Client: My target is the IIA component of a glucose-subfamily PTS system from Atopobiaceae. How does my 63-residue minibinder sit on it?

Target: MGLFDRMKRGKKGVDERGEALVVKAPASGTVVRMEDLPDPVFAGGMMGRAVGIRPECGEVFAPVDGTILAAMPHAFGLACEDGVEVIVHVGVDTVEMKGDGFDVKVKKGQTVKAGSALVAFDRDKVAKAGYDDTVIMAVSNSGDLEEQGRRVKVAEAENVEVGDTLITVAR

Starting design: RKLNKKEIDKLLKEGNFNPEYFEGFGFSADELYKELFAAKSEKEAKEVMRKYRKKFVAAVLRR

Predicted structure:
Amino acid sequence: MGLFDRMKRGKKGVDERGEALVVKAPASGTVVRMEDLPDPVFAGGMMGRAVGIRPECGEVFAPVDGTILAAMPHAFGLACEDGVEVIVHVGVDTVEMKGDGFDVKVKKGQTVKAGSALVAFDRDKVAKAGYDDTVIMAVSNSGDLEEQGRRVKVAEAENVEVGDTLITVAR
Amino acid sequence: RKLNKKEIDKLLKEGNFNPEYFEGFGFSADELYKELFAAKSEKEAKEVMRKYRKKFVAAVLRR
Repeated sequence: MGLFDRMKRGKKGVDERGEALVVKAPASGTVVRMEDLPDPVFAGGMMGRAVGIRPECGEVFAPVDGTILAAMPHAFGLACEDGVEVIVHVGVDTVEMKGDGFDVKVKKGQTVKAGSALVAFDRDKVAKAGYDDTVIMAVSNSGDLEEQGRRVKVAEAENVEVGDTLITVAR
Repeated sequence: RKLNKKEIDKLLKEGNFNPEYFEGFGFSADELYKELFAAKSEKEAKEVMRKYRKKFVAAVLRR
């Protein structure tokens, strides 16, 4: 009789958001560790805890539910829950392409769900222009989060698909 | 209490702040140091660093 009733309670409020905020892979491809990123500003940690993806295709997606704080053809800033801030930067020095080959799907102020399209870009144009197309993701306020006792951890995977867990931020 | 040069340099190193890159993005390293030396505590100095990091992030995204 009462055996079935008690289980419902144990997985509520805490479980709905879990022990950590999940920051999902914004692209599918080969993971690049922070120290190996082709941009010294990101590799040096100045943009917070970062990770890269050598993309398999030119589709890039929101890694979290949140609000778009900045949207440019090659770069996106997102504010997500609990004050976590995430950057997705498509390629290195790709600002120099001035949006050529980039089809932006979002605008500043827009609310998005994880998995919503951010941008579609033409990898052939990036390569022909001579730029690295590594997609870089960073938790830009990771230093503040860690001072609050909230650990920012990058998954150890060597390859990811869009939607896979790539960064976790303790609550 | 206010921080001396050595203490400020330690904070910058621990926070992965490289003033050389700062200048490359249109910010004055001198202004950053002036604000850090004016900070009345380590906590206040870290708040200055957070302010500049946000500006730096915005500048990097636009470049």

Consultant: Mainly through helix 4, whose Phe56, Val57, Val60 and Leu61 cover a hydrophobic patch including target Val41, Phe42, Met46, Met47 and Ile87. Binder Lys46, Arg50 and Lys54 pair with nearby acidic residues, and helix 2 adds Tyr21 and Phe25. Every structure and outcome here is a computed prediction, with no measurement behind it.

Client: What do the binder substitutions Arg50Met and Arg62Met do?

Consultant: Arg50 forms salt bridges with target Asp144 and Glu147, and Arg62 rests against target Met72. The mutant is predicted to impair binding. No reliable pose emerges, possibly because methionine cannot pair with those acids.

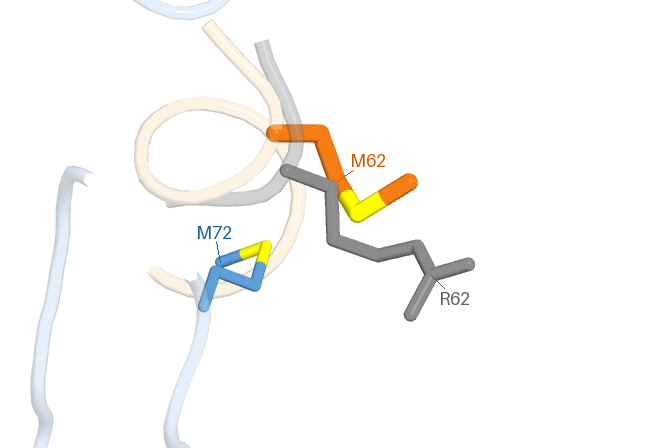
Arg62Met beside target Met72, with the old side chain gray, the new one orange and target residues blue. The close-ups each come from a single predicted structure, whose polar contacts are dashed; some don't hold up in repeat predictions, and the text doesn't count them.

Client: And Lys54His with Val57Ala?

Consultant: Lys54 pairs with target Glu85, while Val57 contacts target Met47, Ile87 and Ser140. The modelled interaction gets weaker, and the binder's placement is uncertain. Mostly neutral histidine and small alanine probably sacrifice charge pairing and packing.

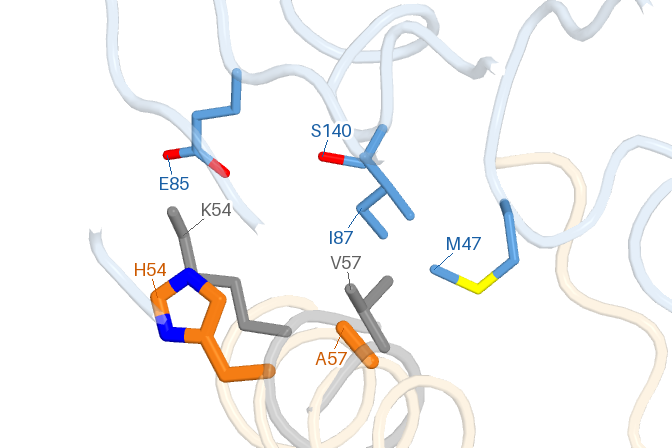
Val57Ala and Lys54His with target Met47, Glu85, Ile87 and Ser140.

Client: What about Phe25Tyr and Met49Ile?

Consultant: Phe25 touches target Val41; Met49, in helix 4, has no lasting target contact. The pair is predicted to be helpful, so this becomes the parent sequence. Tyr25 keeps that contact and binder Phe17 gains target Met46, perhaps through subtle repositioning.

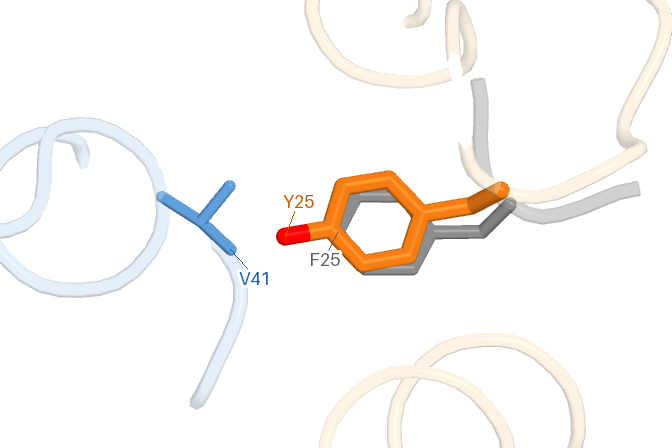
Phe25Tyr beside target Val41.

Client: Ile8Pro with Asn16Glu?

Consultant: Ile8, in helix 1, makes no steady target contact, while loop residue Asn16 lies against target Gly45. This is predicted to be harmful. Glu16 only grazes that target loop, and proline may disrupt helix 1.

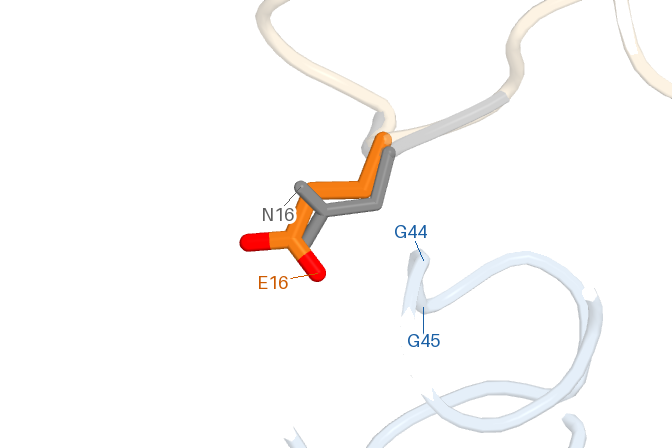
Asn16Glu near target Gly44 and Gly45.

Client: How do Tyr21Leu and Arg62Glu fare?

Consultant: Tyr21 covers target Pro40, Val41 and Met46; Arg62 now just brushes target Met72, His74 and Val95. They are predicted to improve binding, and both join the parent sequence. Leu21 keeps Val41 and Met46, while Glu62 skims Met72. Binder Asn18 gains target Met46, Leu61 trades target Ala75 for Ala70, and Arg63 takes over Leu61's backbone hydrogen bond to target His74. The binder may settle better, though neither substitution can be credited alone.

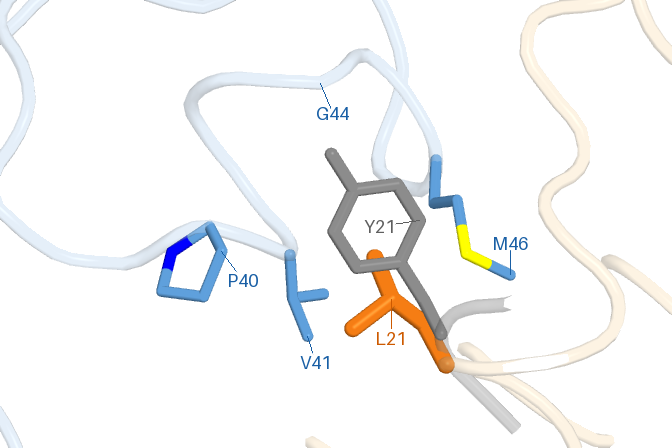
Tyr21Leu with target Pro40, Val41, Gly44 and Met46.

Client: Arg53Ile and Arg63Trp?

Consultant: Arg53, in helix 4, hydrogen-bonds to the backbone of target Met46, and terminal Arg63 bonds to target His74. The modelled interaction gets much weaker. Ile53 hardly reaches Met46, and Trp63 lies on target Val95, apparently a poor exchange for the hydrogen bonds.

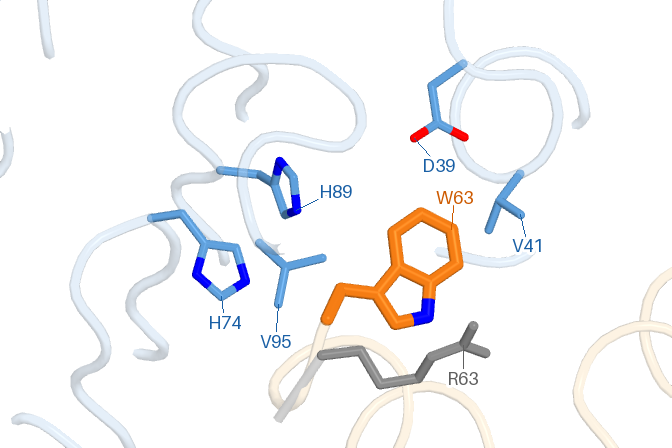
Arg63Trp near target His74, His89 and Val95.

Client: Suppose Arg50Met comes with Phe56Tyr?

Consultant: Arg50 pairs with target Asp144, and Phe56 sits among target Val41, Met46 and Met47. This is predicted to be very harmful, leaving no dependable pose. Besides the lost charge, burying a hydroxyl in that greasy patch may be costly.

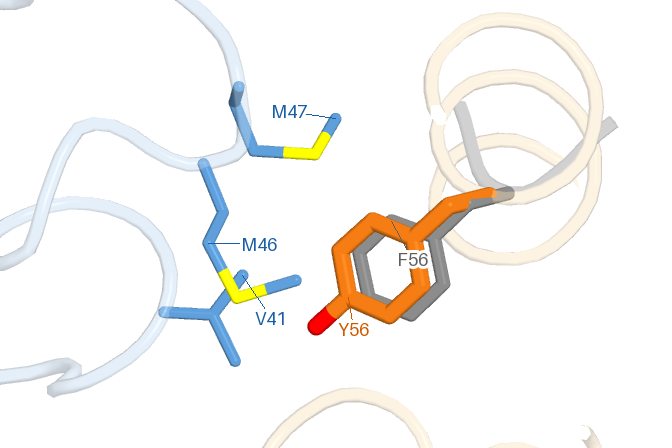
Phe56Tyr among target Val41, Met46 and Met47.

Client: Arg53Leu with Leu61Asp?

Consultant: Arg53 bonds to target Met46, while Leu61 contacts target Ala70 and Ile87. The mutant is predicted to impair binding severely and cannot be placed with confidence. Leucine's side chain cannot hydrogen-bond, and aspartate probably puts charge against a nonpolar surface.

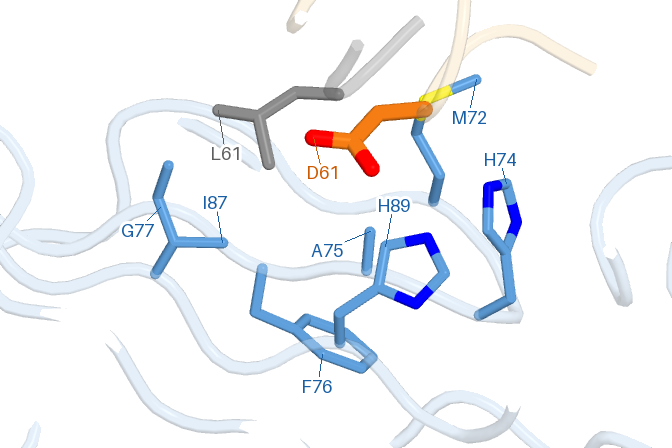
Leu61Asp near target Met72, His74, Ile87 and His89.

Client: What happens with Leu21Asn and Arg50Ser?

Consultant: Leu21 touches target Val41 and Met46, and Arg50 pairs with target Asp144. The modelled interaction weakens. Polar Asn21 loses Val41 and Ser50 offers Asp144 only a hydrogen bond, losses that seem to outweigh contacts gained elsewhere.

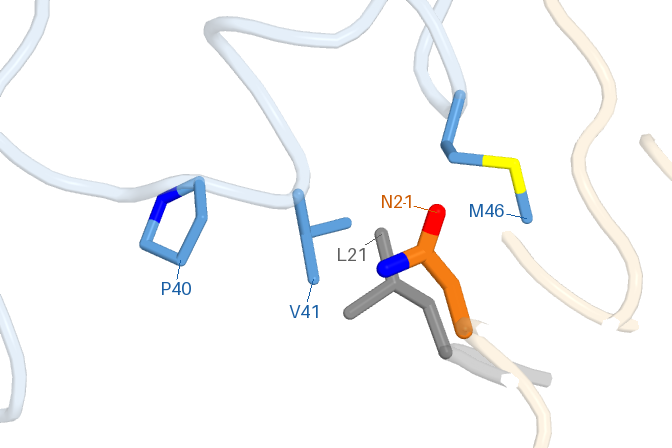
Leu21Asn beside target Pro40, Val41 and Met46.

Client: Tyr25Phe and Glu62Leu?

Consultant: Tyr25 meets target Val41, and Glu62 scarcely reaches target Met72. These are predicted to be harmful. Phe25 keeps Val41 and Leu62 settles against Met72, but Leu61 loses target Ala70. The contacts give no clear explanation.

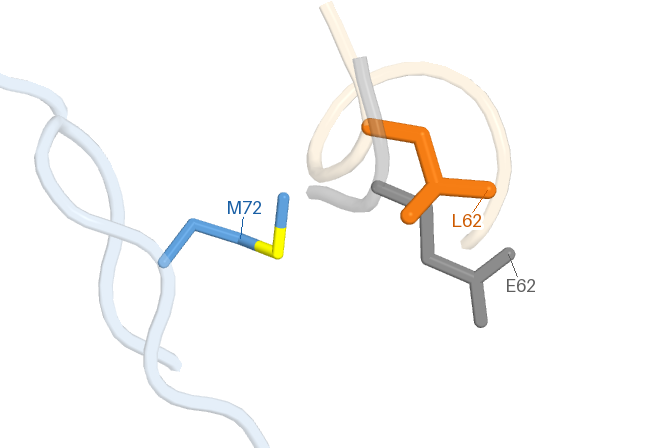
Glu62Leu beside target Met72.

Client: How about Asn16Asp with Phe56Trp?

Consultant: Asn16 rests on target Gly45, and Phe56 on target Val41, Met46 and Met47. The modelled interaction becomes far weaker. Trp56 keeps those partners and even bonds to the Met46 backbone, but Asp16 loosens, Leu21 loses Val41 and Leu61 loses target Ala70. The larger ring may displace its neighbours.

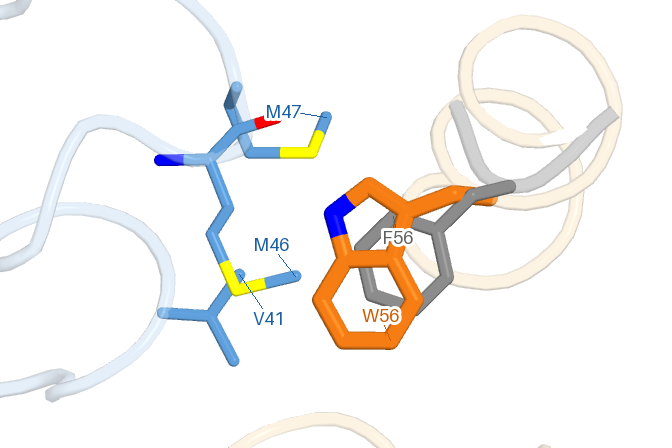
Phe56Trp among target Val41, Met46 and Met47.

Client: Leu21Ile and Lys46His?

Consultant: Leu21 spans target Val41 and Met46; binder Lys46 forms a salt bridge with target Glu147. The pair is predicted to impair binding. Ile21 loses Val41, His46 replaces the bridge with a hydrogen bond, and Arg63 releases target His74. Altered branching and lost charge could both contribute.

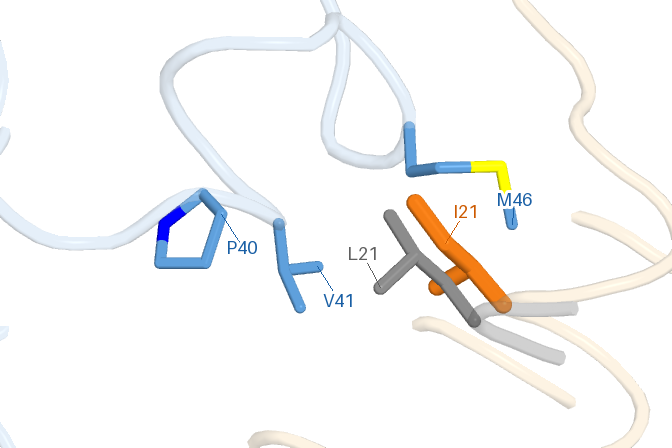
Leu21Ile beside target Pro40, Val41 and Met46.

Client: And Asn18Ile with Leu21Met?

Consultant: Loop residue Asn18 and Leu21 both touch target Met46, with Leu21 also on target Val41. This is predicted to be strongly harmful. Those contacts survive and Met21 adds target Pro40, yet Phe17 loses Met46 and Leu61 loses target Ala70. Crowding is possible, but the contacts hardly explain so large an effect.

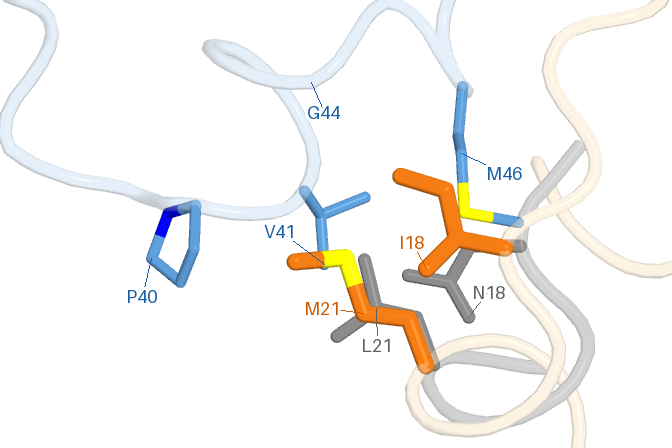
Leu21Met and Asn18Ile with target Pro40, Val41, Gly44 and Met46.

Client: Asn16Asp with Arg50Lys?

Consultant: Asn16 contacts target Gly45, and Arg50 pairs with target Asp144. The modelled interaction gets weaker. Both replacements keep their partners, so the cause may be indirect: binder Asn18 leaves target Met46, and binder Lys46 loses its bridge to target Glu147.

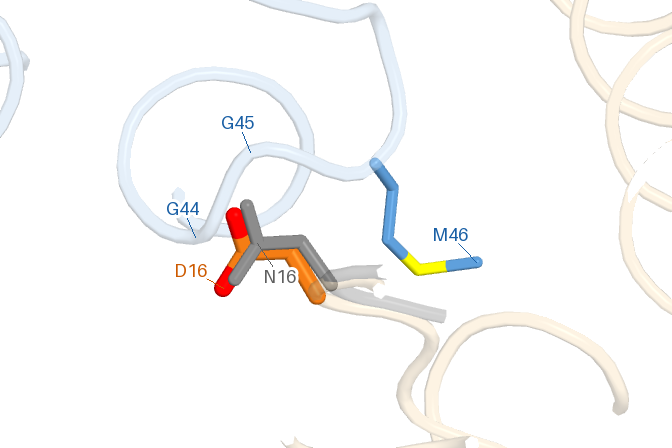
Asn16Asp near target Gly44, Gly45 and Met46.

Client: What of Tyr52Asn and Arg53Lys?

Consultant: Tyr52, in helix 4, has no persistent target contact; Arg53 bonds to the backbone of target Met46. They are predicted to impair binding. Lys53 loses that bond, Asn16 and Asn18 lose their packing, and Arg50 its salt bridge. Positive charge alone seems unable to replace arginine's reach and bonding geometry.

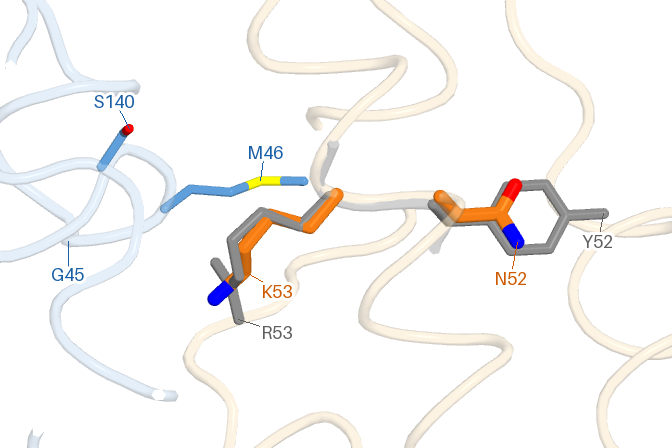
Arg53Lys and Tyr52Asn with target Gly45, Met46 and Ser140.

Client: Asn16Lys and Leu21Asn?

Consultant: Asn16 lies on target Gly45, and Leu21 on target Val41 and Met46. The mutant is predicted to be harmful. Lys16 keeps Gly45, but neither Asn21 nor Tyr25 holds Val41, suggesting that helix 2 loses its hydrophobic footing.

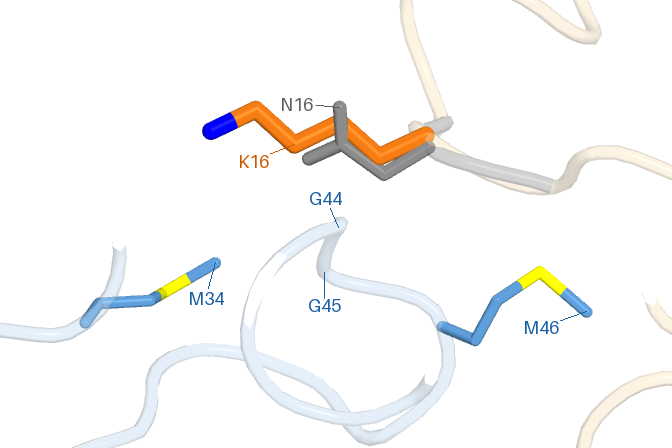
Asn16Lys near target Met34, Gly44, Gly45 and Met46.

Client: Arg50His with Val60Phe?

Consultant: Arg50 pairs with target Asp144, while Val60 touches target Phe42 and Met47. This is predicted to be harmless but no better, so the parent sequence stays. His50 touches Asp144 without a salt bridge, Phe60 adds target Val41, and Leu21 loses its packing. Gains and losses may cancel.

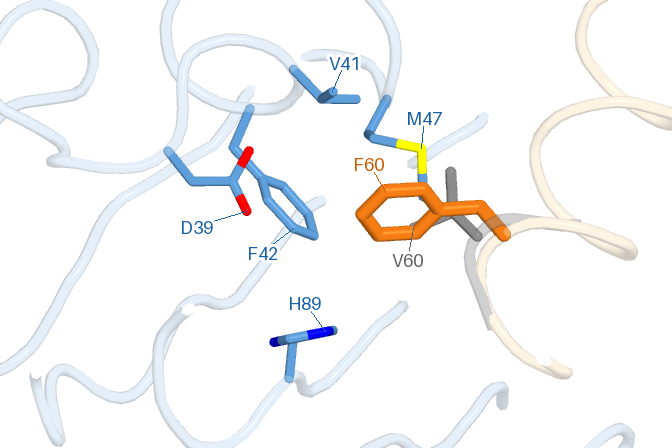
Val60Phe among target Val41, Phe42 and Met47.

Client: Asn18Lys and Leu21Pro?

Consultant: Both original residues contact target Met46, and Leu21 also meets target Val41. The modelled interaction gets much weaker. Lys18 only skims Met46, and Pro21 loses Val41, plausibly because proline distorts helix 2.

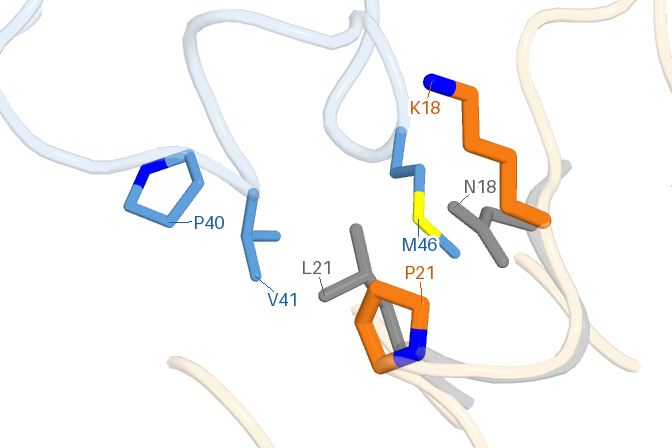
Leu21Pro and Asn18Lys with target Pro40, Val41 and Met46.

Client: And Arg1Gly with Tyr52Asn?

Consultant: Neither the N-terminal Arg1 nor Tyr52 touches the target steadily. The pair is predicted to improve binding and enters the parent sequence. The new residues also lack steady contacts, and binder Asn18 leaves target Met46, so the interface does not explain the gain.

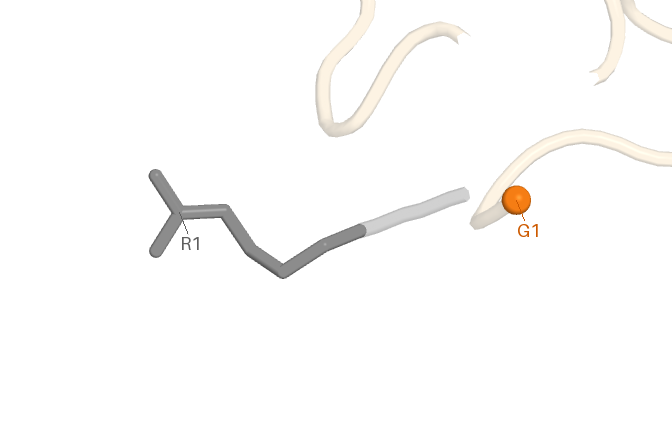
Arg1Gly, with the old binder laid onto the new pose and no target residue close enough to draw.

Client: Which design is best overall?

Consultant: That one, carrying Arg1Gly, Tyr21Leu, Phe25Tyr, Met49Ile, Tyr52Asn and Arg62Glu. Its modelled interaction is far stronger than the starting design's, and its interface is confidently predicted.

Final design: GKLNKKEIDKLLKEGNFNPELFEGYGFSADELYKELFAAKSEKEAKEVIRKNRKKFVAAVLER

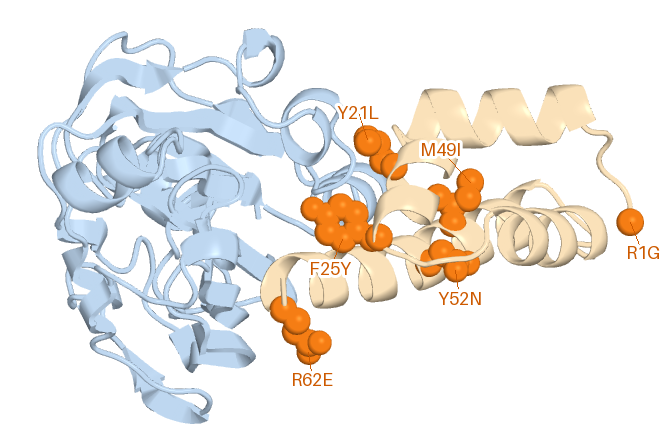
The final complex, with the target pale blue, the binder pale orange and side chains that differ from the start as orange spheres.

Client: So what does this target want from a binder?

Consultant: The predictions favor well-fitted hydrophobic side chains on helix 4: Phe56, Val57, Val60 and Leu61 over target Val41, Phe42, Met46, Met47, Ala70 and Ile87. Binder Phe17, Leu21, Phe22 and Tyr25 complete the cover of target Val41 and Met46, with leucine the preferred residue tried at 21. Around the edge, they favor Asn16 against target Gly45, Arg53 bonding to the target Met46 backbone, and Arg63's backbone bond to target His74. Arg50 lies against target Asp144, though its salt bridge appears dispensable.

The substitutions come in pairs, so individual preferences remain inferences. With that caution, the predictions argue against proline in helices, charge at binder position 61, tyrosine or tryptophan at 56, a smaller residue at 57, and replacing Arg53. Position 60 may tolerate a larger hydrophobic side chain, but a new contact seems worth little if its neighbours lose theirs.